# Tuning a nanobody against a bacterial relaxase domain

The target is a bacterial relaxase/mobilization nuclease domain-containing protein, possibly just one domain of it.

Target sequence: MATTKIFSISADDLAALNYIANPDKTDNGRLIITEGCSSDPLQASHDFAEIRKHGTDKSSVLAQHFIVCFKPGEITPERALQLGQEICEHFLKGEYQYFMTCYIDKNHTHLHVVFNKTNCIDGRTF

Starting nanobody: EVQLVESGGGLVQAGGSLRLSCVASGITISGNKMAWYRQPPGNERDWVATITPRRTAYADSVKGRFTVSRDNAKNTLYLQMNSLEPEDTATYYCWDMNSRIWGQGTLVTVSS

The two are predicted to dock like this:
Amino acid sequence: MATTKIFSISADDLAALNYIANPDKTDNGRLIITEGCSSDPLQASHDFAEIRKHGTDKSSVLAQHFIVCFKPGEITPERALQLGQEICEHFLKGEYQYFMTCYIDKNHTHLHVVFNKTNCIDGRTF
Amino acid sequence: EVQLVESGGGLVQAGGSLRLSCVASGITISGNKMAWYRQPPGNERDWVATITPRRTAYADSVKGRFTVSRDNAKNTLYLQMNSLEPEDTATYYCWDMNSRIWGQGTLVTVSS
């Protein structure tokens, strides 16, 4: 069964986006899905920052990092991404920008999702 | 080529009304997350209102006075602005979040 983890990103959401988009882990960038932002990490960080201008939250939080870990052989990367889209639609309701990748390194399949703290519809904080 | 073209701006007295239009071409907007922003002279761009298939949302400063809507047959986003105040003076932009395209803007001037 898959396990999940979520934590806040406060210092550098571009560094987080670059980290999860590592071409060595994402089949040279093939295993990336985004919502409301560019698939280029630099441009995505700017897309997130523009939406954060909506919000009134003055805290240092920039984004959230959500991880789903699968057992070895449990799922294909493509099916994992599809499942990740379904999870994000359910959890975020299409109201947050997100950058999702699937890691296929030697241990097991992971989904990484970095999503903006700011709801792009009303500016409220997640 | 994807374009958003705003119109309907102009000079209006305080207390008056205007309706802004944003016509999209090169994309279909029905189902998209669309927004209005405004940039007062000499200031940063501020969010005004958002519309999605599920709901609308408004900045506190315009709630009850402004209404965002869309006409899918005309591929057009609207902003109805009532009870206008001098503080509403700005260039108004529409934005399509899905394509990340901005319009060119339409100027609204509210005189006292």

Residues are numbered sequentially along each chain, not by an antibody scheme. The target's site included a stretch from Glu35 to Ser38, a helical face from Asp47 to His54, Glu89 with the loop from Lys93 to Gln97, and a loop from Asn119 to Asp122. The nanobody met it with all three CDRs and some framework.

Every structure and change in binding here was computed, and none was measured. Each mutant was built on the running best and compared with it.

## Mutant 1: Ala57Gly + Arg100Tyr

This pair was predicted to stabilize the complex and became the running best. In CDR3, Tyr100 kept arginine's packing against the target's Cys37 and Ser38 and added a hydrogen bond to Asp47. In CDR2, Ala57 had rested on the target's Ile121 and Asp122, whereas glycine only grazed Ile121. The pose also shifted, so neither mutation can take sole credit.

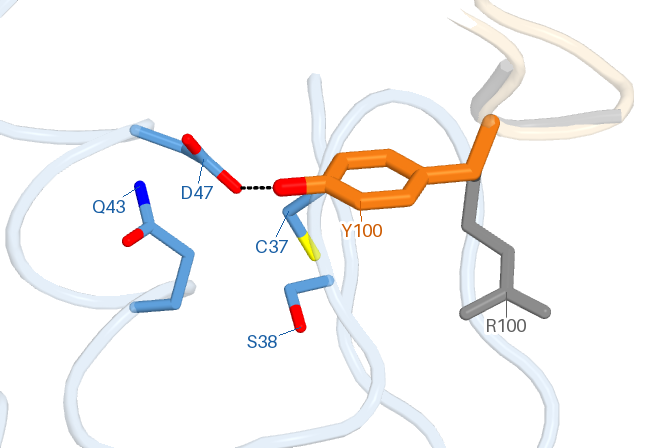
Arg100Tyr near Cys37, Ser38 and Asp47, with the old side chain gray, the new one orange and target residues blue. The close-ups each come from a single predicted structure, whose polar contacts are dashed; a bond that most other predictions lack is treated as absent in the text.

## Mutant 2: Arg55Met + Met97Thr

The mutant ranked far worse, with no reliable model of the complex. Arg55 in CDR2 had formed salt bridges with the target's Glu95 and Asp122, while Met97 in CDR3 lay against its Gly36 and Cys120. Either replacement could have been responsible.

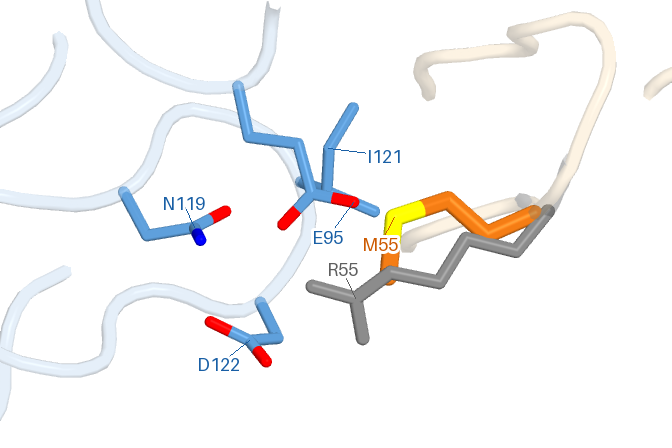
Arg55Met laid onto the earlier pose, beside target Glu95, Ile121 and Asp122.

## Mutant 3: Thr56Ser + Tyr100Pro

A large predicted stabilization made this the running best. Position 56 in CDR2 only brushed the target's Ile121, before and after. Pro100 gave up the hydrogen bond to target Asp47 but stayed against Ser38, and the binder's Arg54 gained a salt bridge with target Glu89. Proline may have stiffened CDR3 in a useful shape, though it was not tested alone.

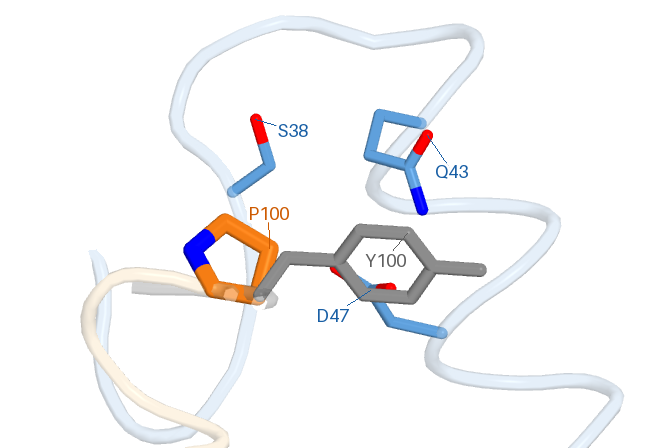
Tyr100Pro near target Ser38, Gln43 and Asp47.

## Mutant 4: Asn98His

Histidine ranked far worse. Asn98 in CDR3 had hydrogen-bonded to the backbone of the target's Gly36, whereas the ring merely leaned on Glu35 and Gly36. A compact amide probably fits this stretch of backbone better.

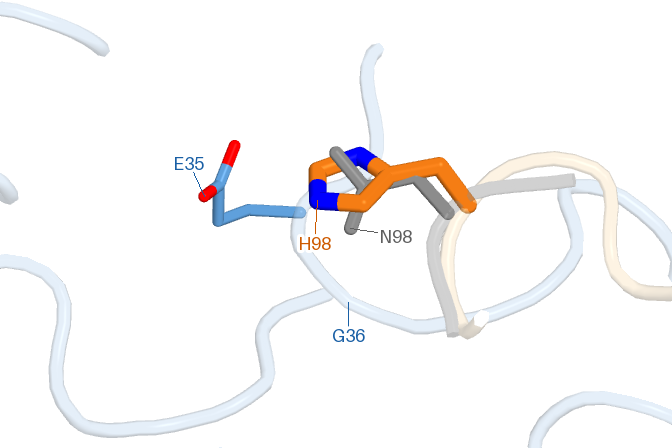
Asn98His beside target Glu35 and Gly36.

## Mutant 5: Ser56Pro + Pro100Val

These mutations ranked far worse and left the binding pose uncertain. Ser56 had hardly met the target, and Pro100 had rested on its Ser38. Adding a proline to CDR2 while removing one from CDR3 could have reshaped either loop.

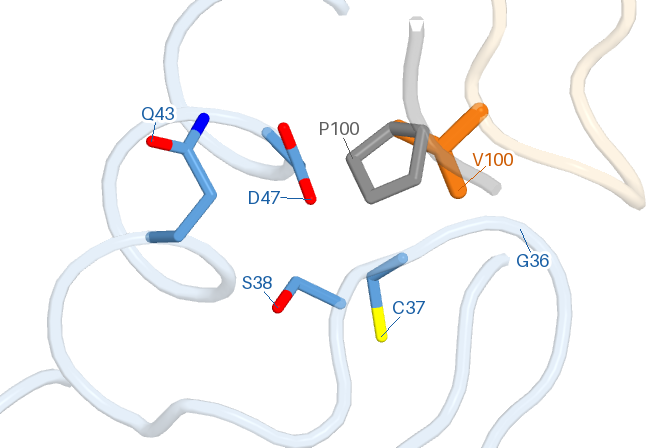
Pro100Val near target Cys37, Ser38 and Asp47.

## Mutant 6: Asn98His + Pro100Tyr

The pair was predicted to destabilize the complex strongly. Tyr100 touched more than proline had, hydrogen-bonding to the target's Gln43 and Asp47, and His98 traded the bond to target Gly36 for one to Glu35. However, the binder's Lys33 and Thr50 came away from target Cys120. The added hydrogen bonds did not rescue Asn98His.

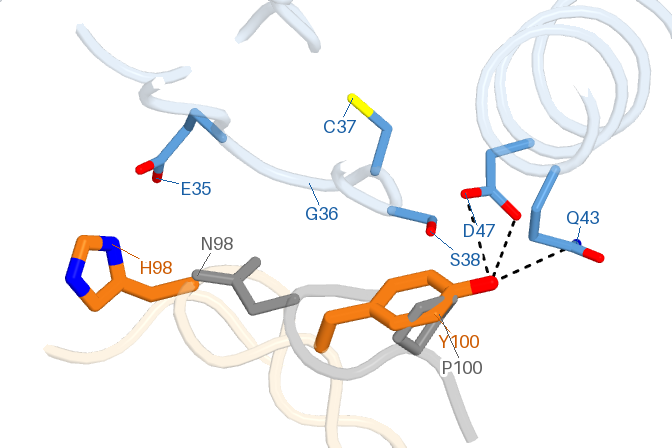
Asn98His and Pro100Tyr near target Glu35, Gly36, Gln43 and Asp47.

## Mutant 7: Arg54Tyr + Tyr58Met

This CDR2 mutant ranked worse. Arg54 had paired with the target's Glu89 and hydrogen-bonded to the Lys93 backbone, while Tyr58 had just skimmed Ile121. Neither replacement held a lasting contact. The lost charge pair is the likelier cause, but was not isolated.

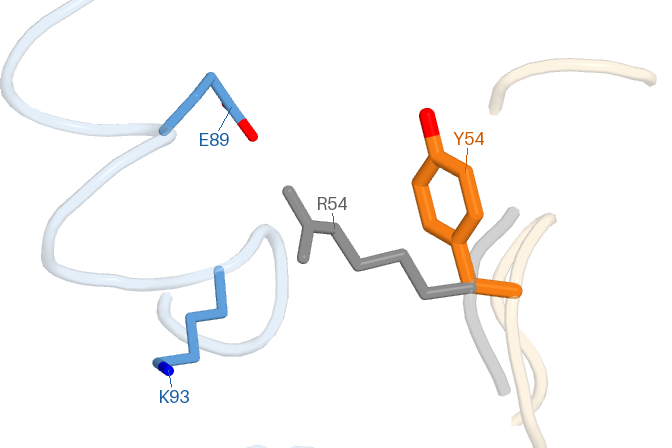
Arg54Tyr beside target Glu89 and Lys93.

## Mutant 8: Thr52Phe + Arg54Leu

The ranking was far worse, and no dependable pose emerged. Thr52 in CDR2 had sat against the target's Ile121, where a phenyl ring may not fit. Leucine, meanwhile, could not replace arginine's salt bridge with target Glu89.

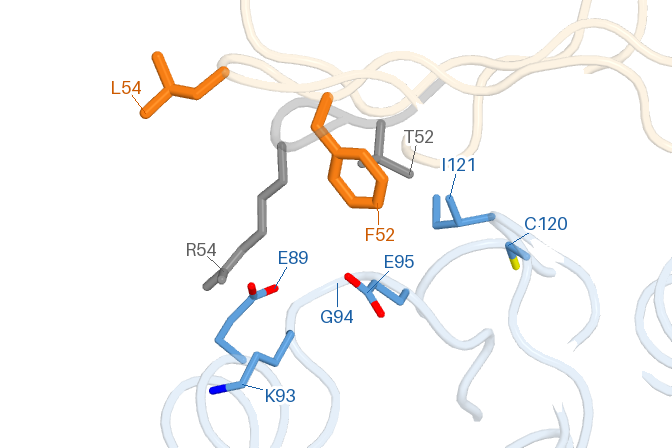
Thr52Phe and Arg54Leu near target Glu89, Lys93 and Ile121.

## Mutant 9: Lys33His + Met97Phe

Ranking far worse, this mutant could not be placed reliably on the target. Lys33 in CDR1 had formed a salt bridge with target Glu35 and a hydrogen bond to the Gly94 backbone. Met97 had nestled among the target's Gly36, Ile51, Gln97 and Cys120. Rigid rings may fit these neighboring spaces less well than flexible chains.

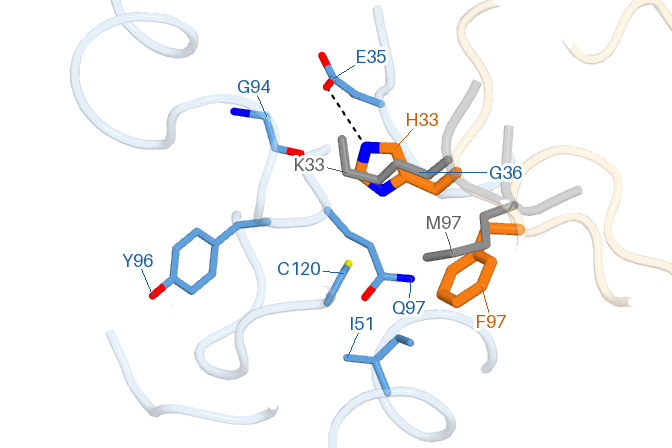
Lys33His and Met97Phe among target Glu35, Gly36, Ile51 and Cys120.

## Mutant 10: Lys33Gly + Ser56Asp

A large destabilization was predicted. Glycine lost all of lysine's contacts, including those with the target's Glu35 and Cys120, and Asp56 found no steady partner. The binder's Trp95 also left target Asp47 and Glu50. An emptied position 33, or extra negative charge near an acidic surface, could explain it.

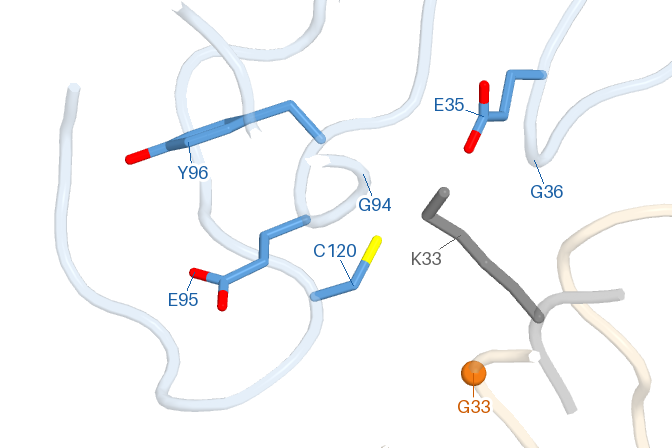
Lys33Gly near target Glu35, Gly94 and Cys120.

## Mutant 11: Arg55Asn + Gly57Arg

The pair ranked far worse, without a trustworthy pose to inspect. Asparagine could not keep Arg55's salt bridges with the target's Glu95 and Asp122. Arginine at 57, where glycine had skirted target Ile121, may also have crowded that loop.

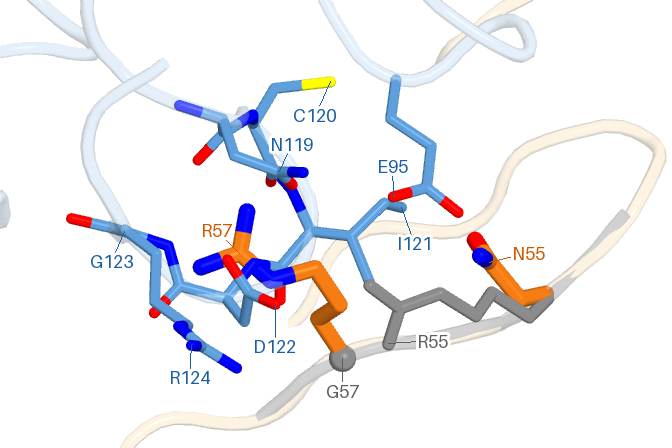
Arg55Asn and Gly57Arg laid onto the earlier pose, near target Glu95, Ile121 and Asp122.

## Mutant 12: Thr52Tyr + Ser56Asn

This mutant also ranked far worse, and its placement was unresolved. Thr52 had pressed on the target's Ile121, while Ser56 was peripheral. Bulk at 52 is a plausible cause, although both aromatics tried there came with a second mutation.

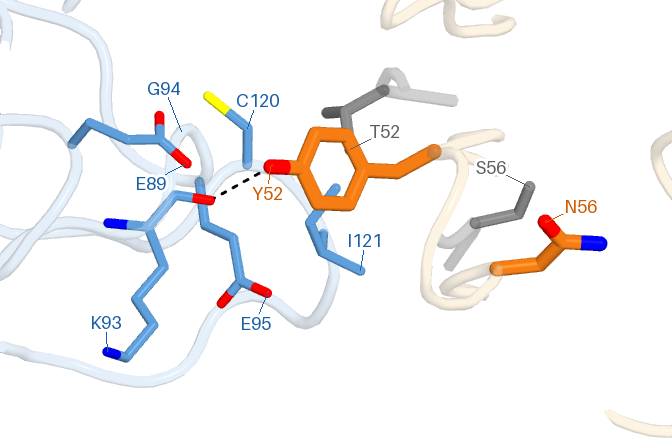
Thr52Tyr and Ser56Asn near target Glu95, Cys120 and Ile121.

## Mutant 13: Thr52Asn

The ranking was essentially unchanged, so threonine stayed. Asn52 kept the contact with target Ile121 and added a hydrogen bond to the Gly94 backbone, but the binder's Asn98 lost its bond to target Gly36. Another small polar residue appeared to fit here.

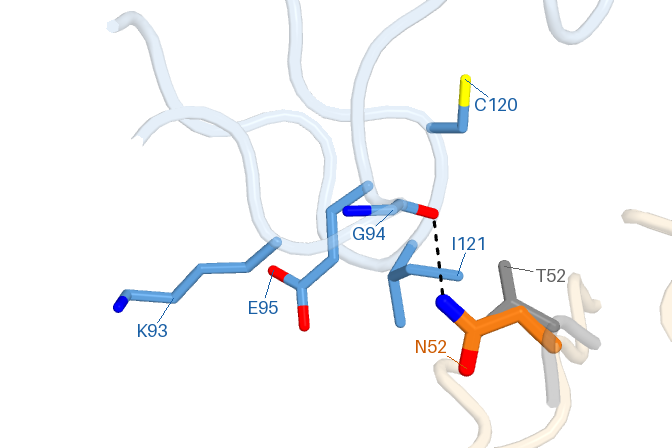
Thr52Asn beside target Gly94 and Ile121.

## Mutant 14: Arg55Trp

Tryptophan ranked far worse and yielded no credible pose. Arg55 had lain along the target's Ile121 and reached Glu95 and Asp122. A broad, hydrophobic ring probably suits this acidic edge poorly.

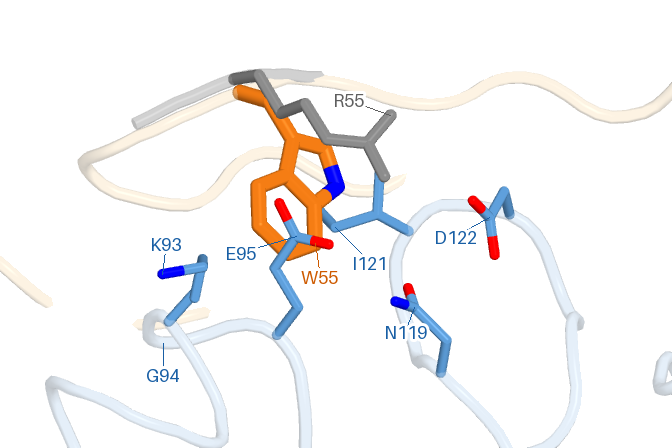
Arg55Trp laid onto the earlier pose, near target Glu95, Ile121 and Asp122.

## Mutant 15: Thr52Met + Arg55Met

With two methionines, the design ranked far worse and its pose was uncertain. Both original residues had touched the target's Ile121. Long nonpolar chains might seem natural partners for isoleucine, but may have crowded it or sat badly beside target Glu95 and Asp122.

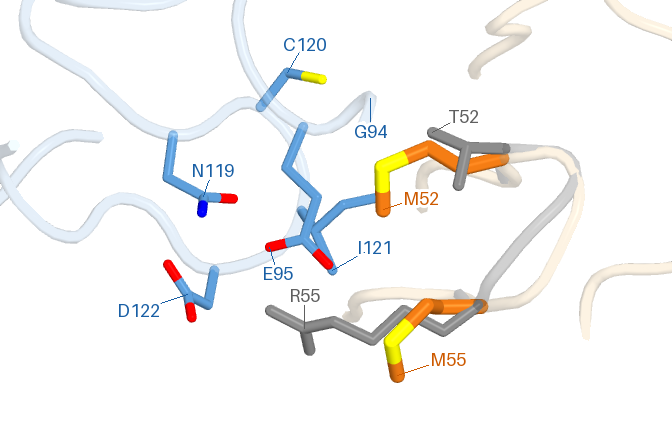
Thr52Met and Arg55Met laid onto the earlier pose, around target Glu95, Ile121 and Asp122.

## Mutant 16: Lys33Leu

Leucine was predicted to stabilize the complex and joined the running best. It gave up lysine's salt bridge with target Glu35 and hydrogen bond to Gly94, simply packing against Glu35 and Cys120. Burying a charge costs energy, so leucine may have filled the space more cheaply. Glycine would have left it empty, and histidine is flatter and more polar.

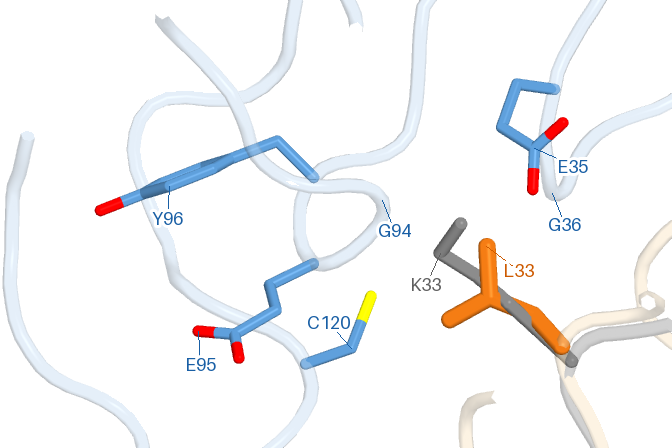
Lys33Leu near target Glu35, Gly94 and Cys120.

## Mutant 17: Gly57Ala

Restoring the original alanine ranked far worse. Its methyl group regained contact with the target's Ile121 and Asp122, but the binder's Thr50 lost packing on target Cys120, and Leu33 lost target Glu35. Even one methyl seemed enough to alter how the nanobody sat, suggesting that glycine had contributed in mutant 1.

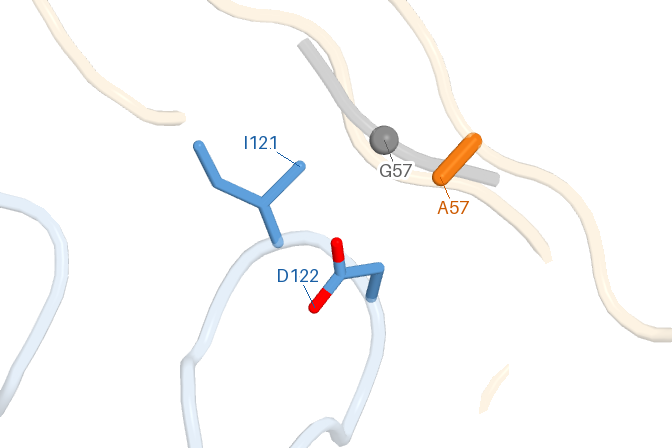
Gly57Ala beside target Ile121 and Asp122.

## Mutant 18: Arg55Thr

Threonine ranked about level with the running best and was not kept. It lost the salt bridges with target Glu95 and Asp122 but still touched Ile121, while the binder's Arg54 regained a hydrogen bond to the target's Lys93 backbone. The bridges were therefore dispensable, at least alongside Leu33, and charge loss alone may not explain the earlier results here. The contacts do not show why threonine was tolerated.

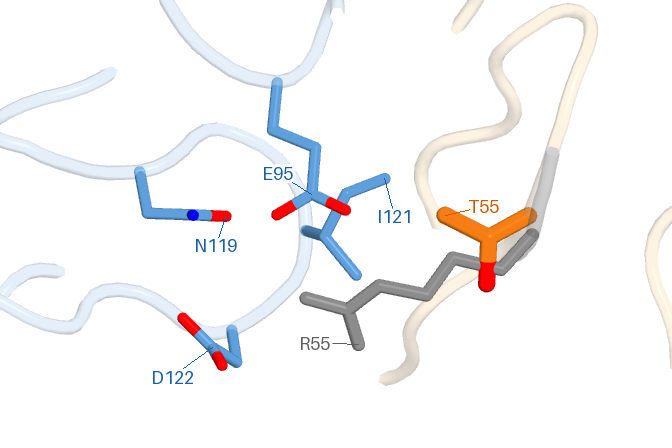
Arg55Thr near target Glu95, Ile121 and Asp122.

## The best design

Mutant 16 was the best overall and ranked far better than the start, with a confidently predicted interface. It carried Lys33Leu + Thr56Ser + Ala57Gly + Arg100Pro.

Final sequence: EVQLVESGGGLVQAGGSLRLSCVASGITISGNLMAWYRQPPGNERDWVATITPRRSGYADSVKGRFTVSRDNAKNTLYLQMNSLEPEDTATYYCWDMNSPIWGQGTLVTVSS

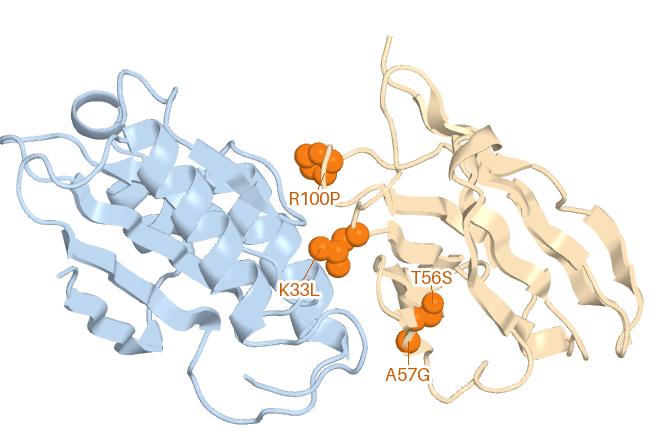
The final complex, with the target pale blue, the binder pale orange and side chains that differ from the start as orange spheres.

## What this target wants

The predictions favor a close fit around the target's Cys120 and Ile121: leucine at binder position 33, Thr50 against that loop, a small polar residue at 52 and glycine at 57. At the edge, they favor Arg54 facing target Glu89, and either arginine or threonine at 55.

Along the target's Gly36 to Ser38, they favor the binder's Met97 and Asn98, both hydrogen-bonded to target backbone, and Pro100, which arrived together with Ser56. The binder's Tyr37, Trp47 and Trp95 covered the target's helix but were never varied.

The predictions argue against any side chain at 57, tryptophan at 55 and histidine at 98. Paired mutations also cast doubt on bulk at 52, methionine or asparagine at 55, and glycine or histidine at 33. At this site, a good fit appeared to matter more than extra hydrogen bonds or salt bridges.